Side chains at the interface of a nanobody and a transcriptional regulator

The target is a transcriptional regulator with this sequence: MPSTELPQQLTARRIDRPVPLRERVYQAMQELIISRQLAPGQHLVESELAEMLGVSRQPIREALQLLNSEGWVDLRPGYGAFVHAPTEAEVDQLLVVRAALESESARLAALHAEPEGVAALRKICQQGETAVEADDIDAMVAANAELHRRVTELSGNQVLLDFVAQVDRRVRWYYTPIARHRGSQSWQEHARLIDAIENKDAELAARIMREHTERTRQSYLEQREDNPEPEVRPAQVRSRRRRSAPRV

The starting binder is a nanobody with this sequence: QVQLVETGGGLVQPGGSLRLSCAASGFTLNFGAVGWARQVPGKGLEWVSYIIGDIPFYYQDSVKGRFTISRDNAKSTVYLQMNSLKPEDTAVYYCATFNPGSSLSFDGFSWGQGTQVTVSS

Computed backbone of the complex, before any changes:
Amino acid sequence: MPSTELPQQLTARRIDRPVPLRERVYQAMQELIISRQLAPGQHLVESELAEMLGVSRQPIREALQLLNSEGWVDLRPGYGAFVHAPTEAEVDQLLVVRAALESESARLAALHAEPEGVAALRKICQQGETAVEADDIDAMVAANAELHRRVTELSGNQVLLDFVAQVDRRVRWYYTPIARHRGSQSWQEHARLIDAIENKDAELAARIMREHTERTRQSYLEQREDNPEPEVRPAQVRSRRRRSAPRV
Amino acid sequence: QVQLVETGGGLVQPGGSLRLSCAASGFTLNFGAVGWARQVPGKGLEWVSYIIGDIPFYYQDSVKGRFTISRDNAKSTVYLQMNSLKPEDTAVYYCATFNPGSSLSFDGFSWGQGTQVTVSS
Repeated sequence: MPSTELPQQLTARRIDRPVPLRERVYQAMQELIISRQLAPGQHLVESELAEMLGVSRQPIREALQLLNSEGWVDLRPGYGAFVHAPTEAEVDQLLVVRAALESESARLAALHAEPEGVAALRKICQQGETAVEADDIDAMVAANAELHRRVTELSGNQVLLDFVAQVDRRVRWYYTPIARHRGSQSWQEHARLIDAIENKDAELAARIMREHTERTRQSYLEQREDNPEPEVRPAQVRSRRRRSAPRV
Repeated sequence: QVQLVETGGGLVQPGGSLRLSCAASGFTLNFGAVGWARQVPGKGLEWVSYIIGDIPFYYQDSVKGRFTISRDNAKSTVYLQMNSLKPEDTAVYYCATFNPGSSLSFDGFSWGQGTQVTVSS
């Protein structure tokens, strides 16, 4: 006798909402800033951005206002919009906050993580170790970011996850031109962190994470002193053509 | 010197599929803007699709629903999945990325050497 059960797609059906154009434009512009394709101090010309993104000027203006309110862009009355150029003091202050937030993420993860969550962390750690063995820097960076994000997810605190996500975007922004660090020693520290989380040792997990992120902060500061960020070139306004497929 | 390398082109019958890949030498494609353009015989270069971060931002009308742009950050690679290919899709396909700190004009992009896609019976 066949059993009639409601298909899983029908029981989980929800109407997905498309991302509004202004949100897509904002996210695209933020990513261009983080990746330094829009460089610190660069003049942001609304018509050029509108042409590049294939949108009108209004969603660009809306995105620039939001980016300014969040500190990605400086609006200078009479002169326009510019990509914010963070100072060394701003970077150091953020990395201190990062260490505090991620330490708390680890503490709470140790209190709340279930065995499935711990298994997920170990899988990511193995991926990072494999990437180190293969000298695959892109995979190492991706695995590191995913491990830290997953630890904060396991904390069970959505507010903390939201703050850590914001800090992480700025950390990527600061590190993009100088990203090189730490190798296999970092992954040994991650493995010890995961052991502390599995054992429900909240104070040890917090201490391991704090020391881990503090060592990363000190290495960033040392590398920046040895490799100063290049001087940002001012944007030039020359000719504005409609952007089309590049000509060969 | 930035070099972009396209792979995955070839000869395919109408209705077939190909997957193009774009990888970089000397930098990574993990973030920012990457796109695909094509040179159709007898026509100029035209944008096909581009992705900014993880957001597929543009598809030319003639390829919507058939082509999908995606990114694999672990491999620093951008893909163009081309399904339901038509003879009109025959072109040299180029990968392009916006150079960091450059102007937003045409000369602000780095281009690969291209990969030939031929759709023919």

The site combines two helical stretches of the target, one around Arg24 to Leu32 and one around Glu48 to Leu53, with a loop carrying Gln37 and Gln42. Residues are numbered sequentially along each chain, without an antibody scheme. Nothing here is measured: every structure and outcome is a prediction. Each step edits the parent, the best design so far.

We begin with Gly101Leu/Phe109Trp in CDR3, and the predicted interaction suffers. In the parent, Gly101 makes a backbone-to-backbone hydrogen bond with target Gln37, while Phe109 has no stable contact. The variant cannot be placed reliably on the target. Leucine may disturb a backbone shape that glycine allows, but either edit could be responsible.

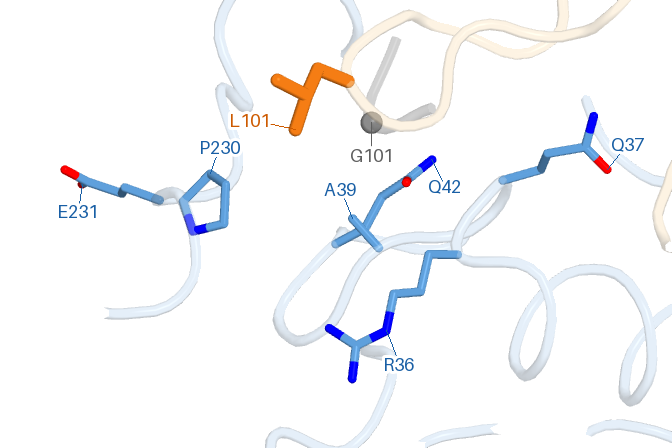
Gly101Leu near target Arg36, Gln37 and Gln42, with the old side chain gray, the new one orange and target residues blue. Here and below, any dashes link polar atoms that lie close in one sampled model; a bond that most other predictions lack is treated as absent in the text.

The next edit is Pro56Ile in CDR2, and the modelled hold is neither tighter nor looser. Proline's backbone hydrogen bond to target Arg24 gives way to isoleucine packing against target Arg24 and Ala28, apparently an even trade. Proline stays.

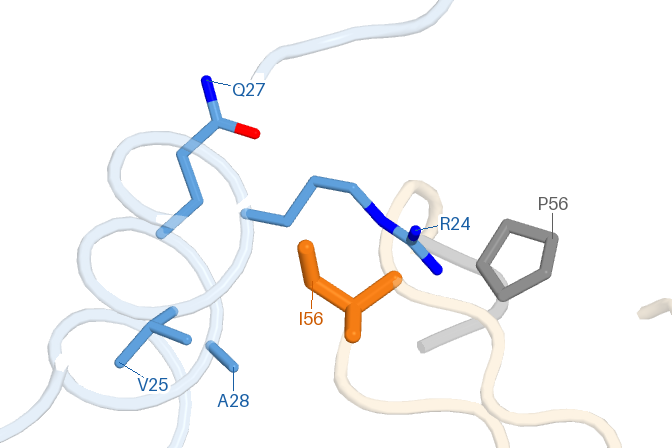
Pro56Ile near target Arg24 and Ala28, with the old binder laid onto the new pose.

The sequence containing Phe31Tyr, in CDR1, is predicted to bind about as tightly as the parent. Phenylalanine lies against target Glu31, Ser35 and Arg172, whereas tyrosine only grazes these and Ala142. The hydroxyl brings no evident advantage and is not kept.

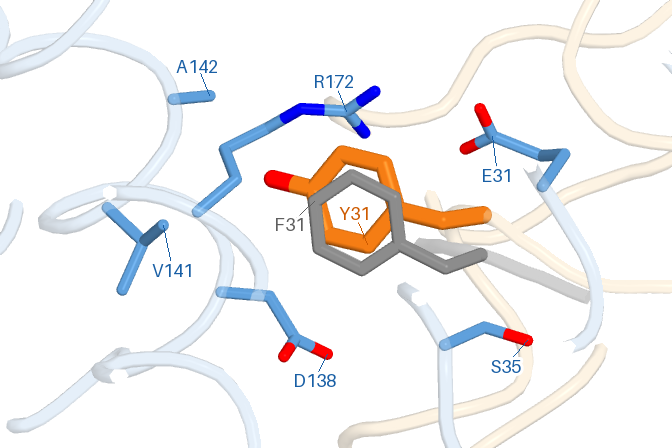
Phe31Tyr beside target Glu31, Ser35, Ala142 and Arg172.

With Ile52Asp/Leu104Phe, the computed interaction suffers. The parent's Ile52 rests on target Ala28 and Leu32, and its Leu104 on target Glu48, Leu49 and Met52. The variant has no dependable pose. Burying a charge among nonpolar residues is costly, and a ring may fit poorly where leucine sits, but this step cannot separate the two.

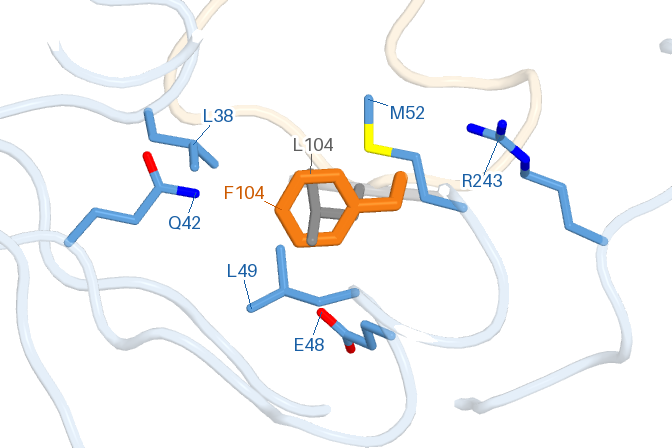
Leu104Phe near target Glu48, Leu49 and Met52, with the variant laid onto the parent's pose.

Now take Phe98Pro in CDR3: the predicted hold is far tighter. Both residues pack against target Gln37 and hydrogen-bond to it through the backbone, and proline gives up a contact with target Met52. Contacts alone do not explain the gain. Proline restricts the backbone, so it may hold the loop in a shape suited to Gln37. This variant becomes the parent.

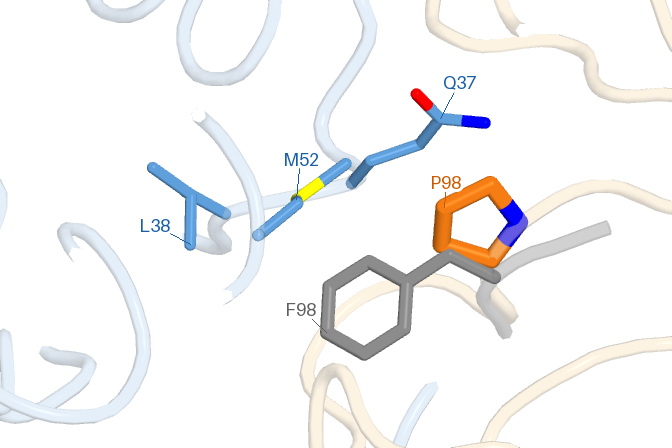
Phe98Pro beside target Gln37, Leu38 and Met52.

The sequence containing Ile52Ser is expected to bind far more loosely. Isoleucine covers target Ala28, Glu31 and Leu32, and with serine no convincing arrangement emerges. A small polar side chain probably cannot replace that hydrophobic cover, a reading consistent with the earlier aspartate variant.

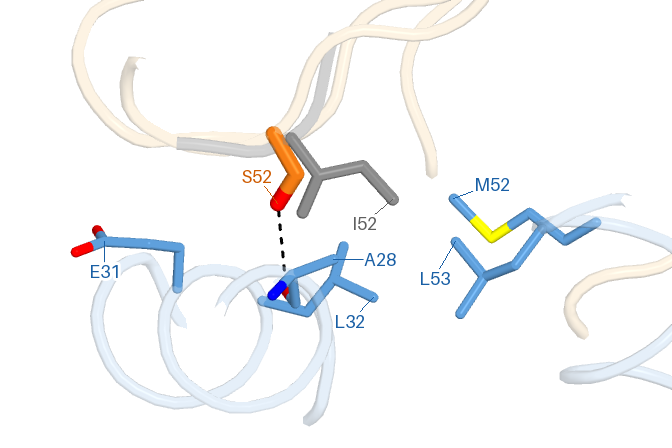
Ile52Ser facing target Ala28, Glu31 and Leu32.

With Phe31Trp, the modelled interaction is essentially unaffected. In this parent, phenylalanine leans on target Arg172. With tryptophan the binder shifts, and the larger ring merely brushes target Ser35. Added bulk need not mean added packing, and the parent stands.

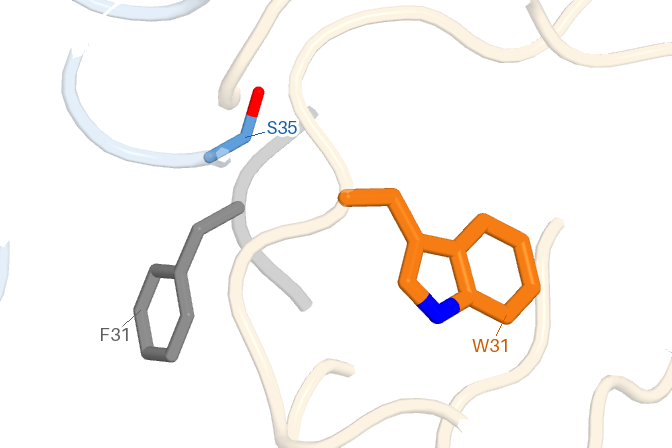
Phe31Trp near target Ser35, with the old binder laid onto the new pose.

The edit Thr28His, in CDR1, leaves the predicted hold about the same. Either side chain only skims target Asp138. The pose moves and binder Leu104 gains a backbone hydrogen bond to target Glu48, but with no net benefit the edit is dropped.

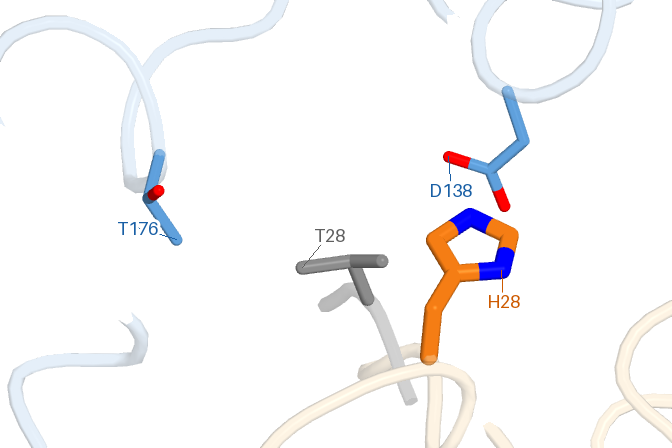
Thr28His near target Asp138 and Thr176.

The sequence containing Leu29Arg/Phe31Arg binds with much the same computed tightness. Binder Arg29 packs against target Asp138, which leucine hardly reaches. Binder Arg31 forms a salt bridge with target Glu31 but sits near the positive target Arg172, the ring's former partner. Attraction and repulsion may cancel, and neither edit is kept.

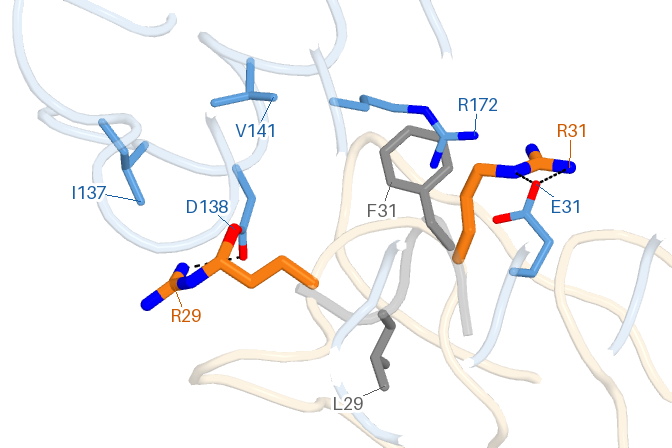
Leu29Arg/Phe31Arg near target Glu31, Asp138 and Arg172.

With Tyr50Phe in CDR2, the predicted interaction benefits. Removing the hydroxyl costs a hydrogen bond to the backbone of target Met52, though the ring still packs there. The binder shifts, and its Tyr59 now bonds to that backbone and contacts target Met52 and Leu53. Meanwhile binder Phe31 leaves target Arg172, and binder Phe57 leaves target Val25. The new seating seems to repay these losses, and this becomes the parent.

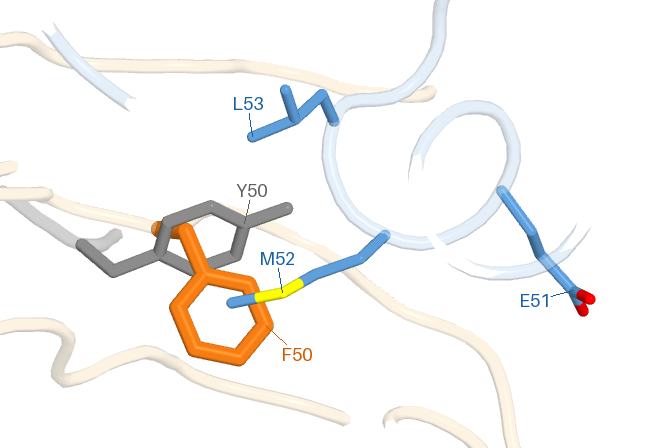
Tyr50Phe beside target Glu51, Met52 and Leu53.

Next comes Pro98Arg, and the modelled hold is far looser. Proline packs and hydrogen-bonds at target Gln37, while the arginine variant finds no trustworthy pose. Arginine frees the backbone and adds a long, charged side chain. Like the comparison with phenylalanine, this suggests that the position favors compactness and rigidity.

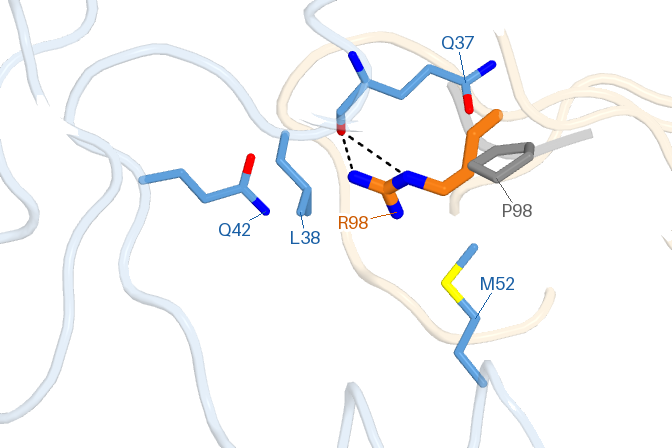
Pro98Arg near target Gln37, Leu38, Gln42 and Met52.

The sequence containing Tyr58Phe, in CDR2, is predicted to bind with little change. Neither ring makes a lasting contact with the target, so the hydroxyl presumably matters little in this pose. The parent is retained.

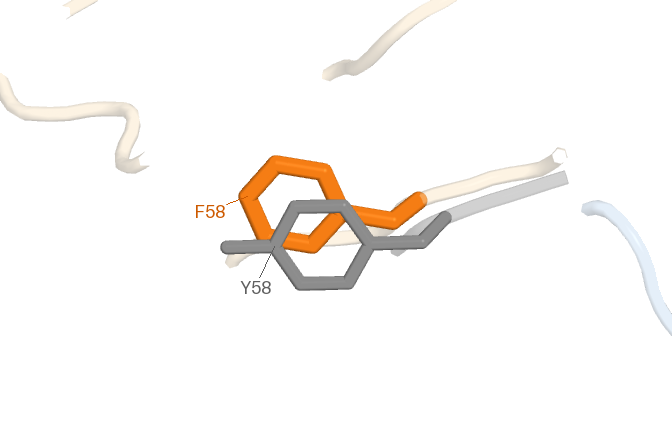
Tyr58Phe, with no target residue close enough to be drawn.

With Phe57Pro/Tyr58Phe, the computed interaction benefits. The parent's Phe57 sits against target Arg24, Ala28 and Leu53. In the shifted pose, binder Phe58 takes over that patch and adds target Val25, while the backbone of binder Pro57 hydrogen-bonds to target Arg24. Binder Tyr59 loses its contacts with target Met52 and Leu53, but binder Trp47 meets target Glu51 and Met52, and binder Phe31 reaches target Asp138. Since Tyr58Phe alone does little, proline may redirect the loop to present the neighboring ring, although Phe57Pro is not tested alone. Both edits are carried forward.

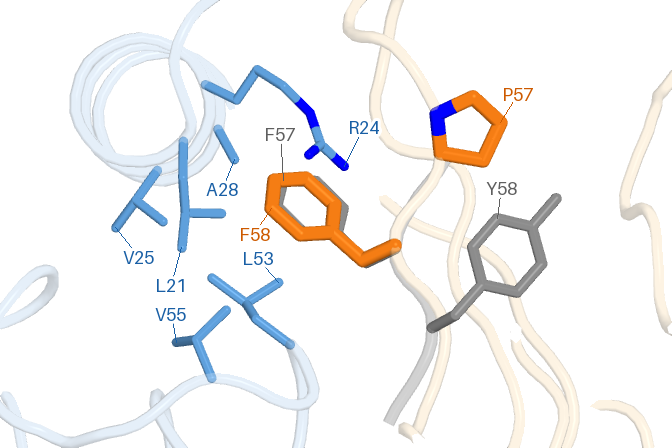
Phe57Pro/Tyr58Phe near target Arg24, Val25, Ala28 and Leu53, with the old binder laid onto the new pose.

The edit Ser105Asn, in CDR3, makes the expected hold neither tighter nor looser. Both small polar side chains rest against target Glu48 and seem to do the same job. Serine remains.

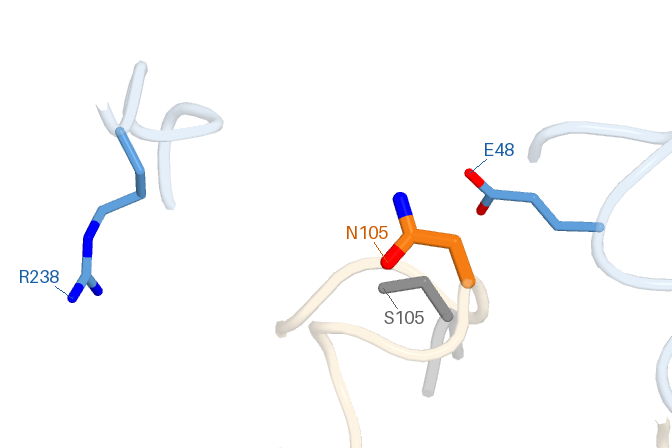
Ser105Asn near target Glu48 and Arg238.

The sequence containing Phe50Val is modelled as binding about equally tightly. Valine scarcely reaches target Met52, where the ring packs, and binder Pro98 loses its backbone hydrogen bond to target Gln37. The contacts do not explain why these losses are tolerated. The parent keeps phenylalanine.

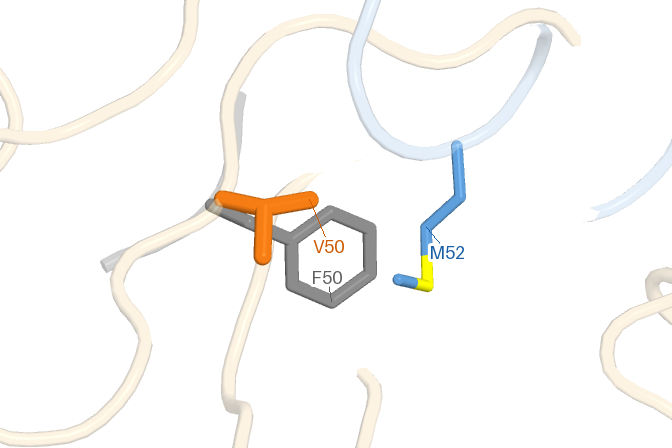
Phe50Val beside target Met52.

With Asp107Gly in CDR3, the predicted interaction is largely unaffected. Aspartate makes only glancing contact with target Arg238 and Ser244, and glycine has no steady partner, while binder Phe31 gains packing against target Glu31. The acid appears to contribute little, and the edit is not adopted.

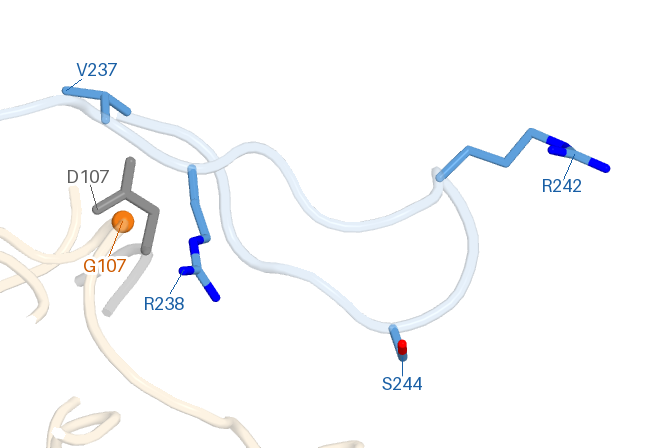
Asp107Gly near target Arg238 and Ser244.

For Ile52Phe/Asp107Glu, the computed hold is about unchanged. Binder Phe52 keeps isoleucine's contacts with target Ala28 and Leu32 and exchanges target Glu31 for Met52 and Leu53. Binder Glu107 loses aspartate's faint contacts. Binder Ile55 also leaves target Ala28, and the backbone bonds from binder Pro56 to target Arg24 and binder Pro98 to target Gln37 disappear. The ring's wider hydrophobic reach may offset these losses. Neither edit is retained.

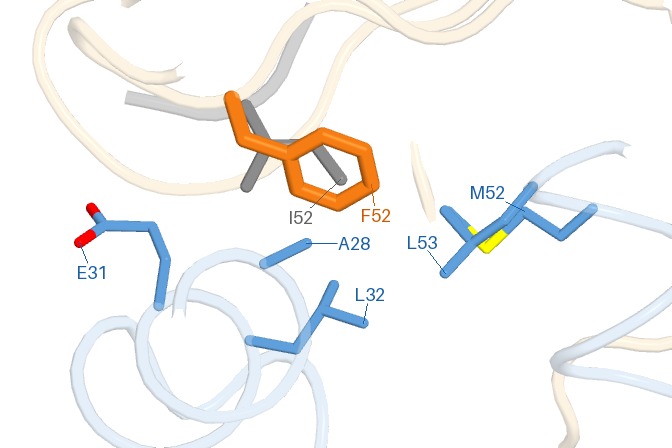
Ile52Phe among target Ala28, Glu31, Leu32, Met52 and Leu53.

The best design overall carries Tyr50Phe/Phe57Pro/Tyr58Phe/Phe98Pro, has a confidently modelled interface, and is predicted to be far better than the start. Its sequence is: QVQLVETGGGLVQPGGSLRLSCAASGFTLNFGAVGWARQVPGKGLEWVSFIIGDIPPFYQDSVKGRFTISRDNAKSTVYLQMNSLKPEDTAVYYCATPNPGSSLSFDGFSWGQGTQVTVSS

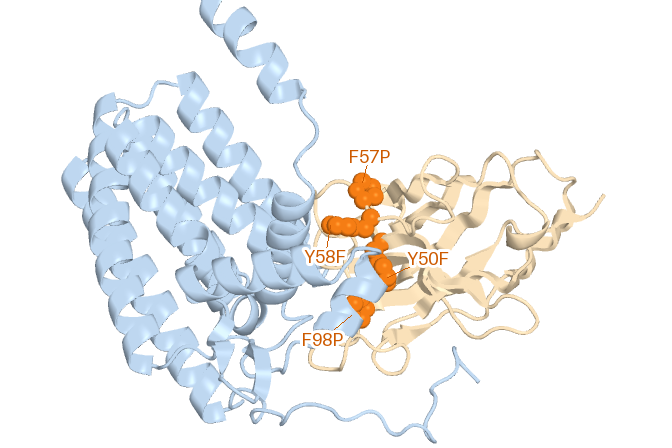
The whole final complex, with the target pale blue, the binder pale orange and side chains that differ from the start as orange spheres.

What does this target want? The predictions favor a binder that meets the target's loop with hydrogen bonds and its helices with nonpolar side chains. Binder Ala33, Thr97, Pro98 and Gly101 all bond to target Gln37, mostly through the backbone, and proline is much the best residue tried at 98. On the helices, the predictions favor a sizeable hydrophobic residue at binder position 52, phenylalanine or valine at 50, and Pro57 with Phe58 at the patch around target Arg24, while binder Leu104 covers target Leu38, Leu49 and Met52.

They disfavor a small polar residue at binder position 52 and arginine at 98, with less certain warnings against Gly101Leu, Phe109Trp, Ile52Asp and Leu104Phe, which appear only in pairs. The substitutions tried at binder positions 28, 29, 31, 56, 105 and 107 make little predicted difference.